Researcher: The target is a protein tyrosine phosphatase from Rhizobium radiobacter.

Target sequence: MQNGIYRVLFLSRRNSARSVMAEAILNKIGKGRFEAVSAAVDPAPVIEPTVLELLRAADYPIENITPRHFGAFAEAGAADLDFVFTLSDTAAGETLPEWPGLPITSHWRCPDPLLVEGETWERKQAFTQVLTGLERRLNIFISLPFTSLDRMSLQNQIRSLGEGQEA

Starting binder: SDGMTPEEADALLRRLLEQAKELQEADPDPESPFSRRVAELQMLMLMADEAGFRRYLRQFRELVEAERAQ

The two are predicted to dock like this:
Amino acid sequence: MQNGIYRVLFLSRRNSARSVMAEAILNKIGKGRFEAVSAAVDPAPVIEPTVLELLRAADYPIENITPRHFGAFAEAGAADLDFVFTLSDTAAGETLPEWPGLPITSHWRCPDPLLVEGETWERKQAFTQVLTGLERRLNIFISLPFTSLDRMSLQNQIRSLGEGQEA
Amino acid sequence: SDGMTPEEADALLRRLLEQAKELQEADPDPESPFSRRVAELQMLMLMADEAGFRRYLRQFRELVEAERAQ
């Protein structure tokens, strides 16, 4: 943690939907306490237009989000991270670098809205369901007592949470 | 189920988190029984599936309401 701000990296397969939503949500609801960034195993060329539409409609910040490879956050001189969350099974299965700052890491499995087939409204609803699920999880996350817990205890508790969500 | 829509459950969660924060600011002892139970329920809600979430949300509401009544 630097200047009282926790830095959080969200990883997904493409960095075009799930991790973009997580970054935007946390930067809004965690403003002043958290700074979020996102990345991908295999970055898409652009953010999904439906994601941008939903984030804009909810007044989430999107100005500085662009798909990028996770390696950007492990380069020499990269800023320290406090947390790294994988949101896709692909990202969880990836051989990931040792991150600067030795962050707490966990897998927060999140459904891929791009896999939902159907009419336009059904596909948009899939993105909305992912958004609301991330909102719930992140509202709880920012309310955890980070100042009263040591990193080892937090890491174990957050790691357990990722494993418990597989059911 | 408890008869709440997902939207109602999420709104209740946000309200209770804010109320718990206010109570903790008024008595900022992180080792108090209230603060320890808040942290426990937050972690359980974060871990739970929807049914578990609803169950722990009810316990969280009961905890916060009891503390506010004091």

Modeller: Every structure and effect on binding here comes from prediction, so each is presumably a fair estimate, but none is a measurement.

Researcher: What does D10N do in the binder's first helix?

Modeller: It is predicted to be neutral. Asp10 forms a salt bridge with the target's Arg136. Asn10 instead rests against that arginine and hydrogen-bonds to the backbone of target Thr132, while binder Leu13 also reaches Arg136. The new contacts may offset the lost charge pairing. The starting binder remains the working design.

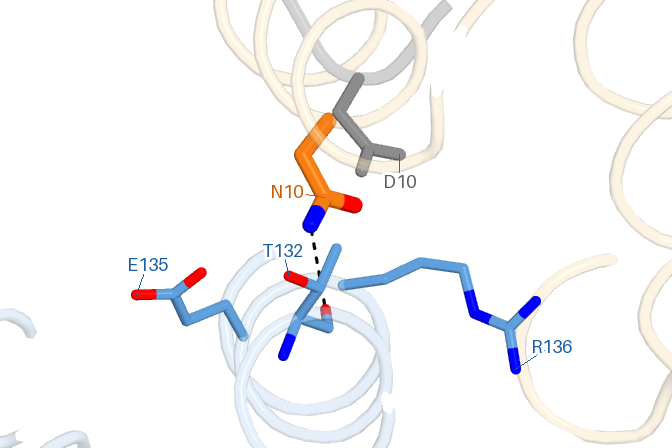
D10N near target Thr132, Glu135 and Arg136, with the old side chain gray, the new one orange and target residues blue. Only one of the repeated predictions is pictured each time, with dashes for its possible hydrogen bonds; the discussion ignores those that don't recur across predictions.

Researcher: And F53L, in the third helix?

Modeller: The modelled interaction gets weaker. Phe53 lies against target Arg136, which leucine only grazes. The binder shifts, losing Asp10's salt bridge and Gln42's hydrogen bond to the backbone of target Ser143. A flat aromatic ring probably supports the arginine better than a branched side chain.

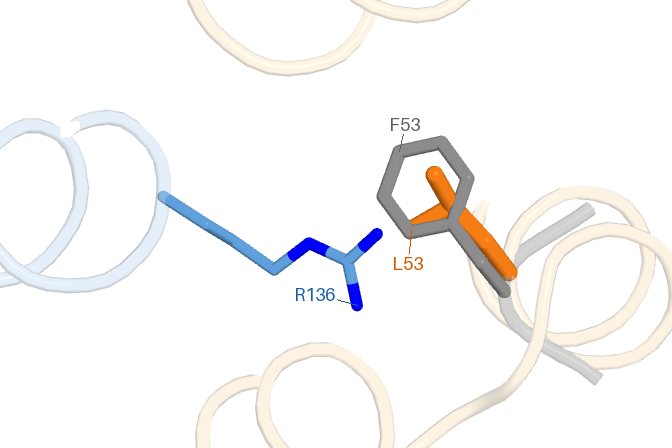
F53L and target Arg136, with the old binder overlaid on the new pose.

Researcher: Suppose D10N is combined with M43L, in the second helix.

Modeller: The modelled interface improves, and both swaps enter the working design. Asn10 behaves as before. Met43 touches target Leu144, Gln157 and Leu161, while Leu43 keeps Leu144 and Gln157. Since D10N alone is neutral, the comparison points to Leu43, at least alongside Asn10. It adds no contact, but a less flexible hydrophobic side chain may settle more readily here.

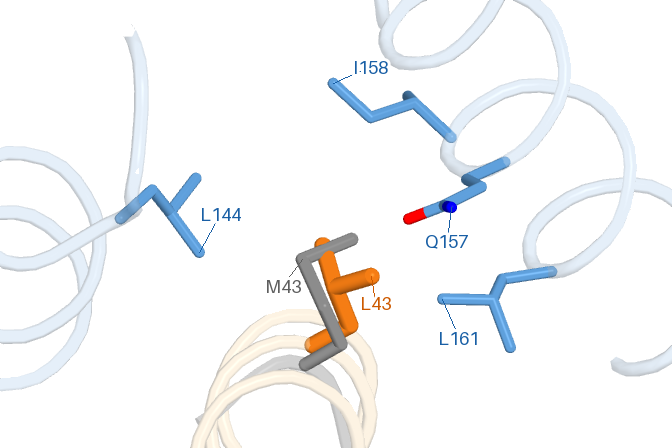
M43L among target Leu144, Gln157, Ile158 and Leu161.

Researcher: What about E50V, in the third helix?

Modeller: That brings a large predicted loss. Glu50 makes a salt bridge with target Arg136, whereas valine is short, uncharged and hardly reaches it. Binder Leu46 also loses target Ile140, and new backbone hydrogen bonds do not compensate. With Asp10 gone, Glu50 is the arginine's remaining acidic partner, which may explain the cost.

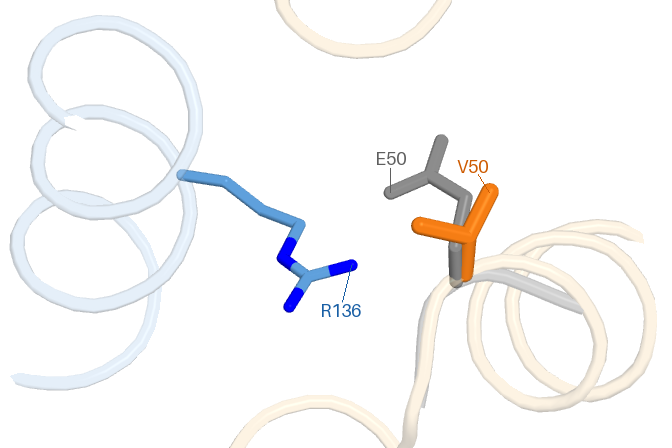
E50V beside target Arg136.

Researcher: How do L46E and F53D fare together?

Modeller: They are computed to be highly unfavorable, and no reliable pose emerges. In the working design, Leu46 nestles against target Trp108, Arg137 and Ile140, and Phe53 covers Arg136. Acids might seem suited to those arginines, but they replace nonpolar packing with groups that are costly to bury. The damage cannot be assigned to either swap.

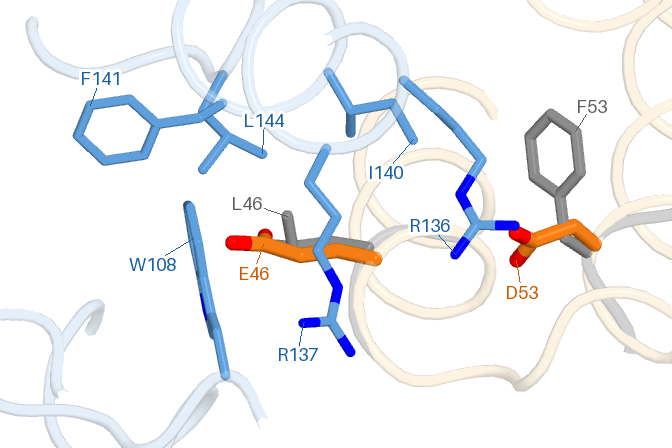
L46E and F53D overlaid on the earlier pose, near target Trp108, Arg136, Arg137, Ile140, Phe141 and Leu144.

Researcher: What does F53L do now that Asn10 and Leu43 are present?

Modeller: It is again predicted to be deleterious. Leucine makes only glancing contact with target Arg136, the pose moves, and this time Glu50's salt bridge breaks. In both backgrounds, removing the ring costs a charge pair with that arginine, suggesting that Phe53 helps hold the arrangement together.

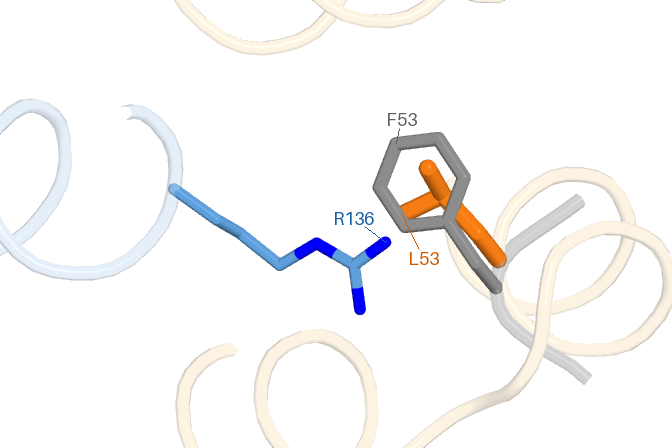
F53L beside target Arg136, with the old binder superposed on the new pose.

Researcher: Next, L43Q?

Modeller: The modelled interface deteriorates sharply. Leu43 sits against target Leu144 and Gln157, while glutamine leaves both and touches Leu161. Glutamine is roughly methionine's size, so the likely problem is its polar amide in a patch lined with leucines.

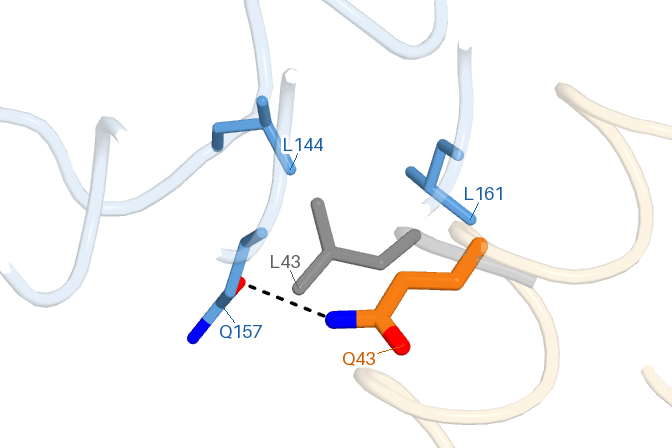
L43Q with target Leu144, Gln157 and Leu161.

Researcher: And N10K?

Modeller: A predicted loss. Lysine gains a salt bridge with target Glu135 but gives up asparagine's contacts with Thr132 and Arg136. The binder moves, making new contacts farther along its first helix while Arg14 leaves target Asn139 and Leu46 leaves target Ile140. A new salt bridge apparently need not repay the packing it displaces.

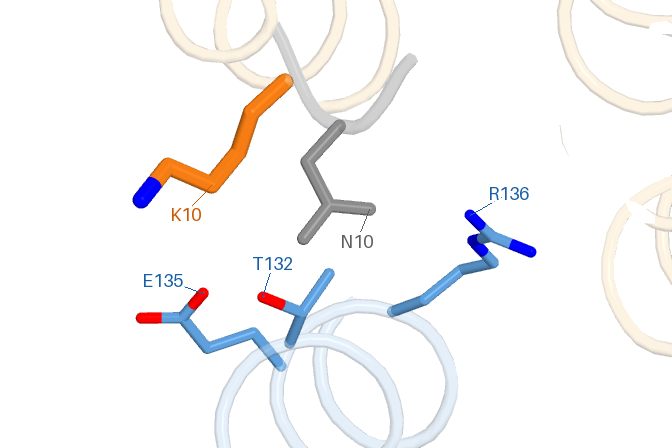
N10K near target Thr132, Glu135 and Arg136.

Researcher: What happens with M47E, in the second helix?

Modeller: The modelled interaction weakens. Met47 leans on target Leu161, and its backbone hydrogen-bonds to target Gln165. Glutamate keeps neither contact and just brushes target Gly164. A charged group is probably a poor cover for that leucine.

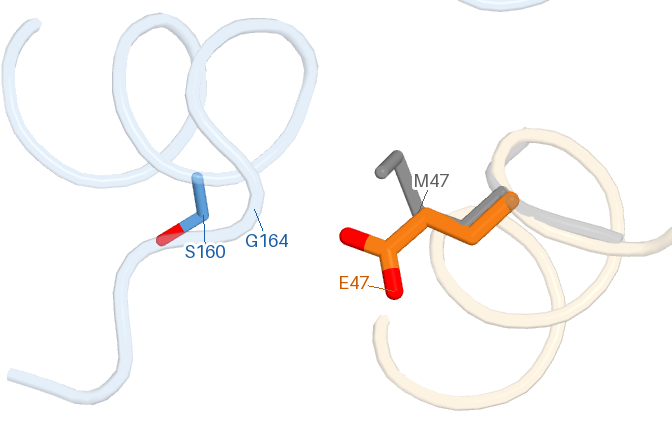
M47E near target Ser160 and Gly164, with the old binder overlaid on the new pose.

Researcher: How about A48Y, in the loop after that helix?

Modeller: It is computed to be unfavorable. Ala48 lightly touches target Arg136 and Gln165, but tyrosine finds no lasting partner and the binder shifts. The ring's bulk may disturb the turn without adding anything to the interface.

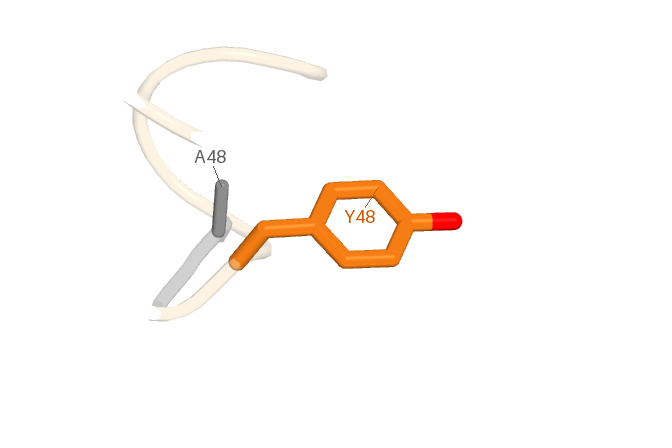
A48Y, with the old binder overlaid on the new pose and no target residue close enough to draw.

Researcher: And M45V, back in the second helix?

Modeller: The modelled interaction gets much weaker. Met45 only skims target Ile140. With valine the pose changes, and the backbone at binder positions 45 and 48 hydrogen-bonds to target Arg136. These contacts do not explain such a drop. Valine branches next to the backbone and suits helices poorly, so the cause may lie in the binder's own structure.

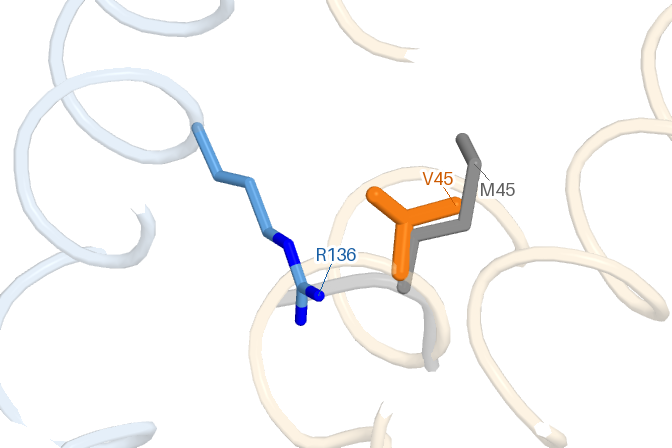
M45V and target Arg136, with the old binder overlaid on the new pose.

Researcher: What does L46I do?

Modeller: This swap is predicted to be deleterious. Isoleucine keeps target Ile140, reaches Leu161 and makes a backbone hydrogen bond to Gln165, but loses leucine's contacts with Trp108 and Arg137. The two are equal in size and similarly hydrophobic, so shape seems to matter here.

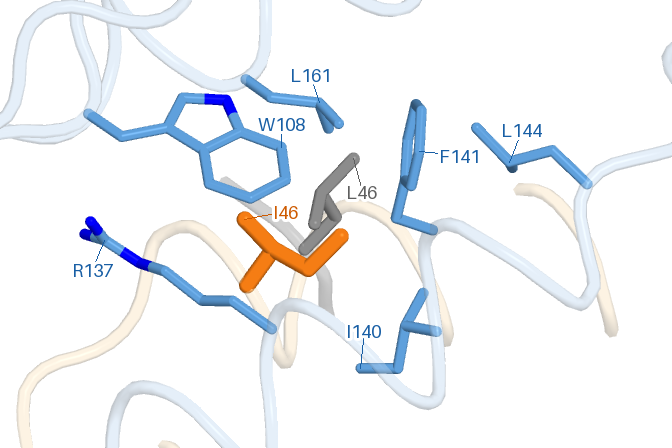
L46I among target Trp108, Arg137, Ile140, Phe141, Leu144 and Leu161.

Researcher: And A48V?

Modeller: The modelled interface deteriorates. Like tyrosine, valine loses alanine's light contacts with target Arg136 and Gln165, and the pose shifts. Both replacements are larger than alanine, which suggests that this loop prefers a small residue.

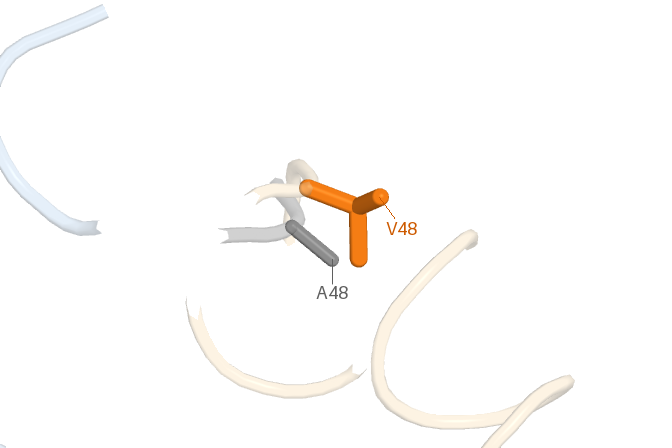
A48V, with the old binder overlaid on the new pose and no target residue within drawing range.

Researcher: What about A51E, in the third helix?

Modeller: It gives a predicted gain and joins the working design. Neither alanine nor glutamate has a persistent target contact, so the contacts offer no explanation. An acid near the start of a helix can stabilize it, and extra negative charge might suit the target's arginines, but both ideas are conjecture.

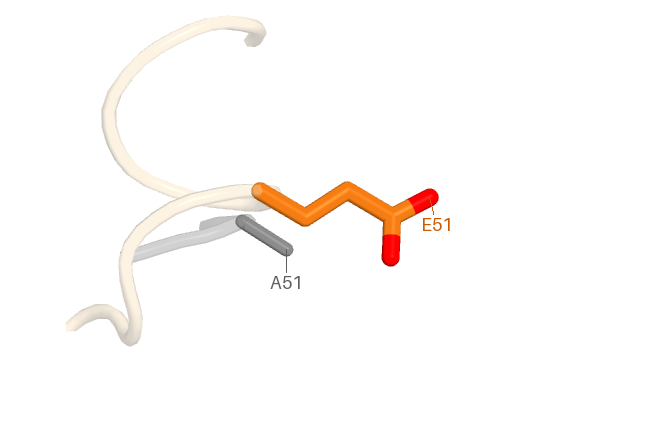
A51E, with no target residue close enough to draw.

Researcher: How does L43A turn out?

Modeller: It is computed to be strongly unfavorable. In the current working design, Leu43 touches target Leu144 and Leu161, and alanine reaches neither. The binder shifts, and Asn10 loses its hold on target Thr132 and Arg136. Taken with glutamine, this suggests position 43 needs bulk as well as hydrophobicity.

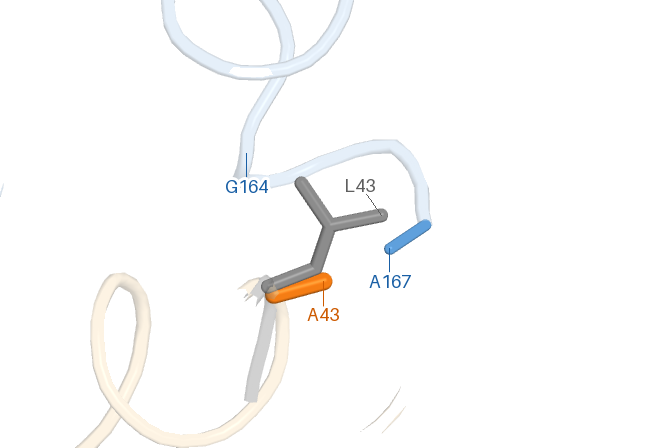
L43A near target Gly164 and Ala167, with the old binder overlaid on the new pose.

Researcher: And E50L?

Modeller: The predicted loss is large, leaving no dependable pose. Leucine cannot make Glu50's salt bridge with target Arg136. It is longer than valine and better suited to a helix, yet both fare badly, so the missing charge is the likeliest cause.

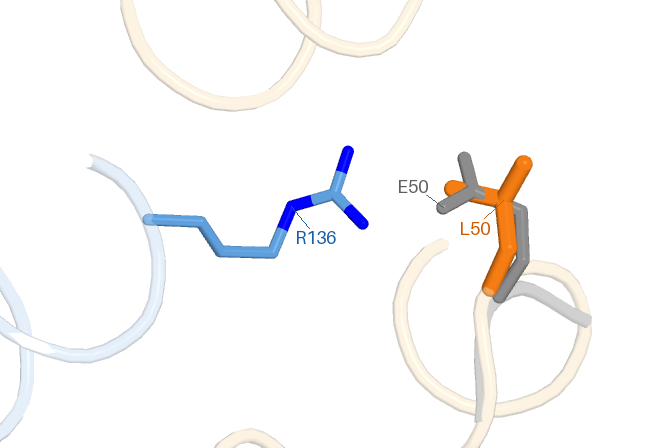
E50L overlaid on the earlier pose beside target Arg136.

Researcher: What about Q42N with L43D, both in the second helix?

Modeller: Together they are predicted to be severely deleterious, and the binder has no convincing placement. Gln42 had hydrogen-bonded to target Ser143 and touched Leu144, and the shorter asparagine may not reach. Aspartate puts a charge where Leu43 met target Leu144 and Leu161. That fits the pattern at position 43, but this trial cannot separate the swaps.

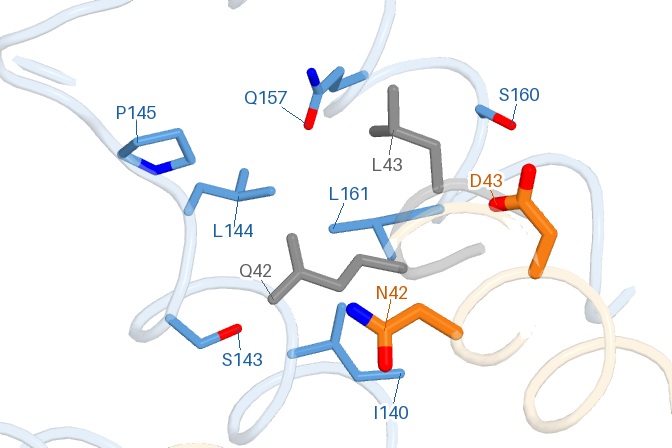
Q42N and L43D near target Ile140, Ser143, Leu144, Pro145, Gln157, Ser160 and Leu161.

Researcher: What does F60Y do, in the third helix?

Modeller: The modelled interaction gets much stronger, and the swap is carried into the working design. Neither ring has a steady contact with the target, and Gln42 even loses its hydrogen bond to the backbone of target Ser143. The contacts leave this unexplained, though the added hydroxyl might adjust how the binder's helices sit together.

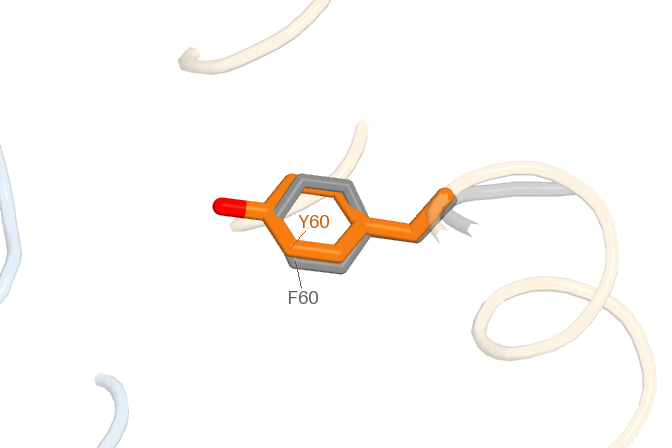
F60Y, with no target residue near enough to draw.

Researcher: And L17F, in the first helix?

Modeller: The modelled interface deteriorates badly, with no trustworthy pose. Leu17 rests on target Asn139. Phenylalanine is also hydrophobic, but its larger, rigid ring may not fit between the binder and that target helix.

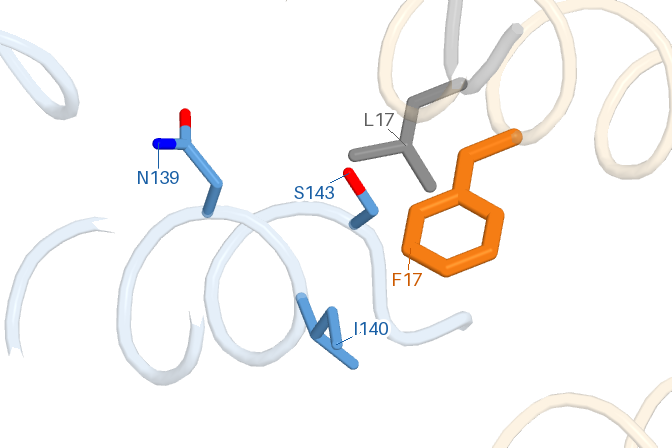
L17F near target Asn139, Ile140 and Ser143.

Researcher: Which design is best overall?

Modeller: The one with D10N, M43L, A51E and F60Y. Its predicted interaction is much stronger than the starting binder's, and its interface is modelled with confidence.

Final binder: SDGMTPEEANALLRRLLEQAKELQEADPDPESPFSRRVAELQLLMLMADEEGFRRYLRQYRELVEAERAQ

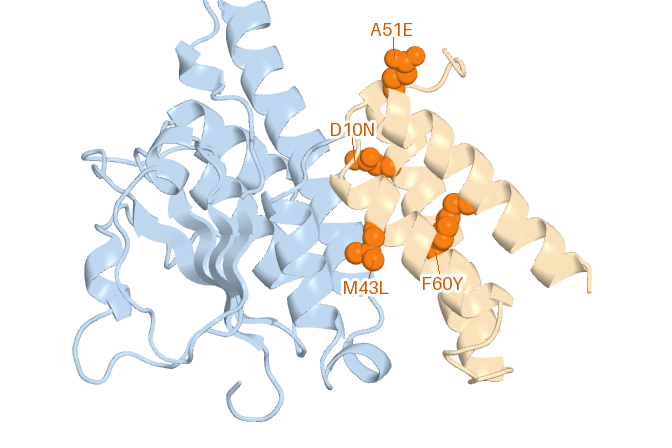
The final complex, with the target pale blue, the binder pale orange and side chains that differ from the start as orange spheres.

Researcher: So what does this target want from a binder?

Modeller: The predictions favor surrounding the target's Arg136, with an acid at binder position 50, an aromatic ring at 53, and asparagine or aspartate rather than lysine at 10. They also favor nonpolar cover for target Trp108, Ile140, Leu144 and Leu161, supplied by binder Leu43, Leu46 and Met47. Shape counts, with leucine preferred to isoleucine at 46 and to phenylalanine at 17, opposite target Asn139.

At the edge of the interface or beyond it, they favor Met45, a small Ala48, Glu51 and Tyr60, for less certain reasons. The changes they disfavor are removing the charge at 50, shrinking position 43, enlarging position 48, and putting polar or charged groups against the target's leucines.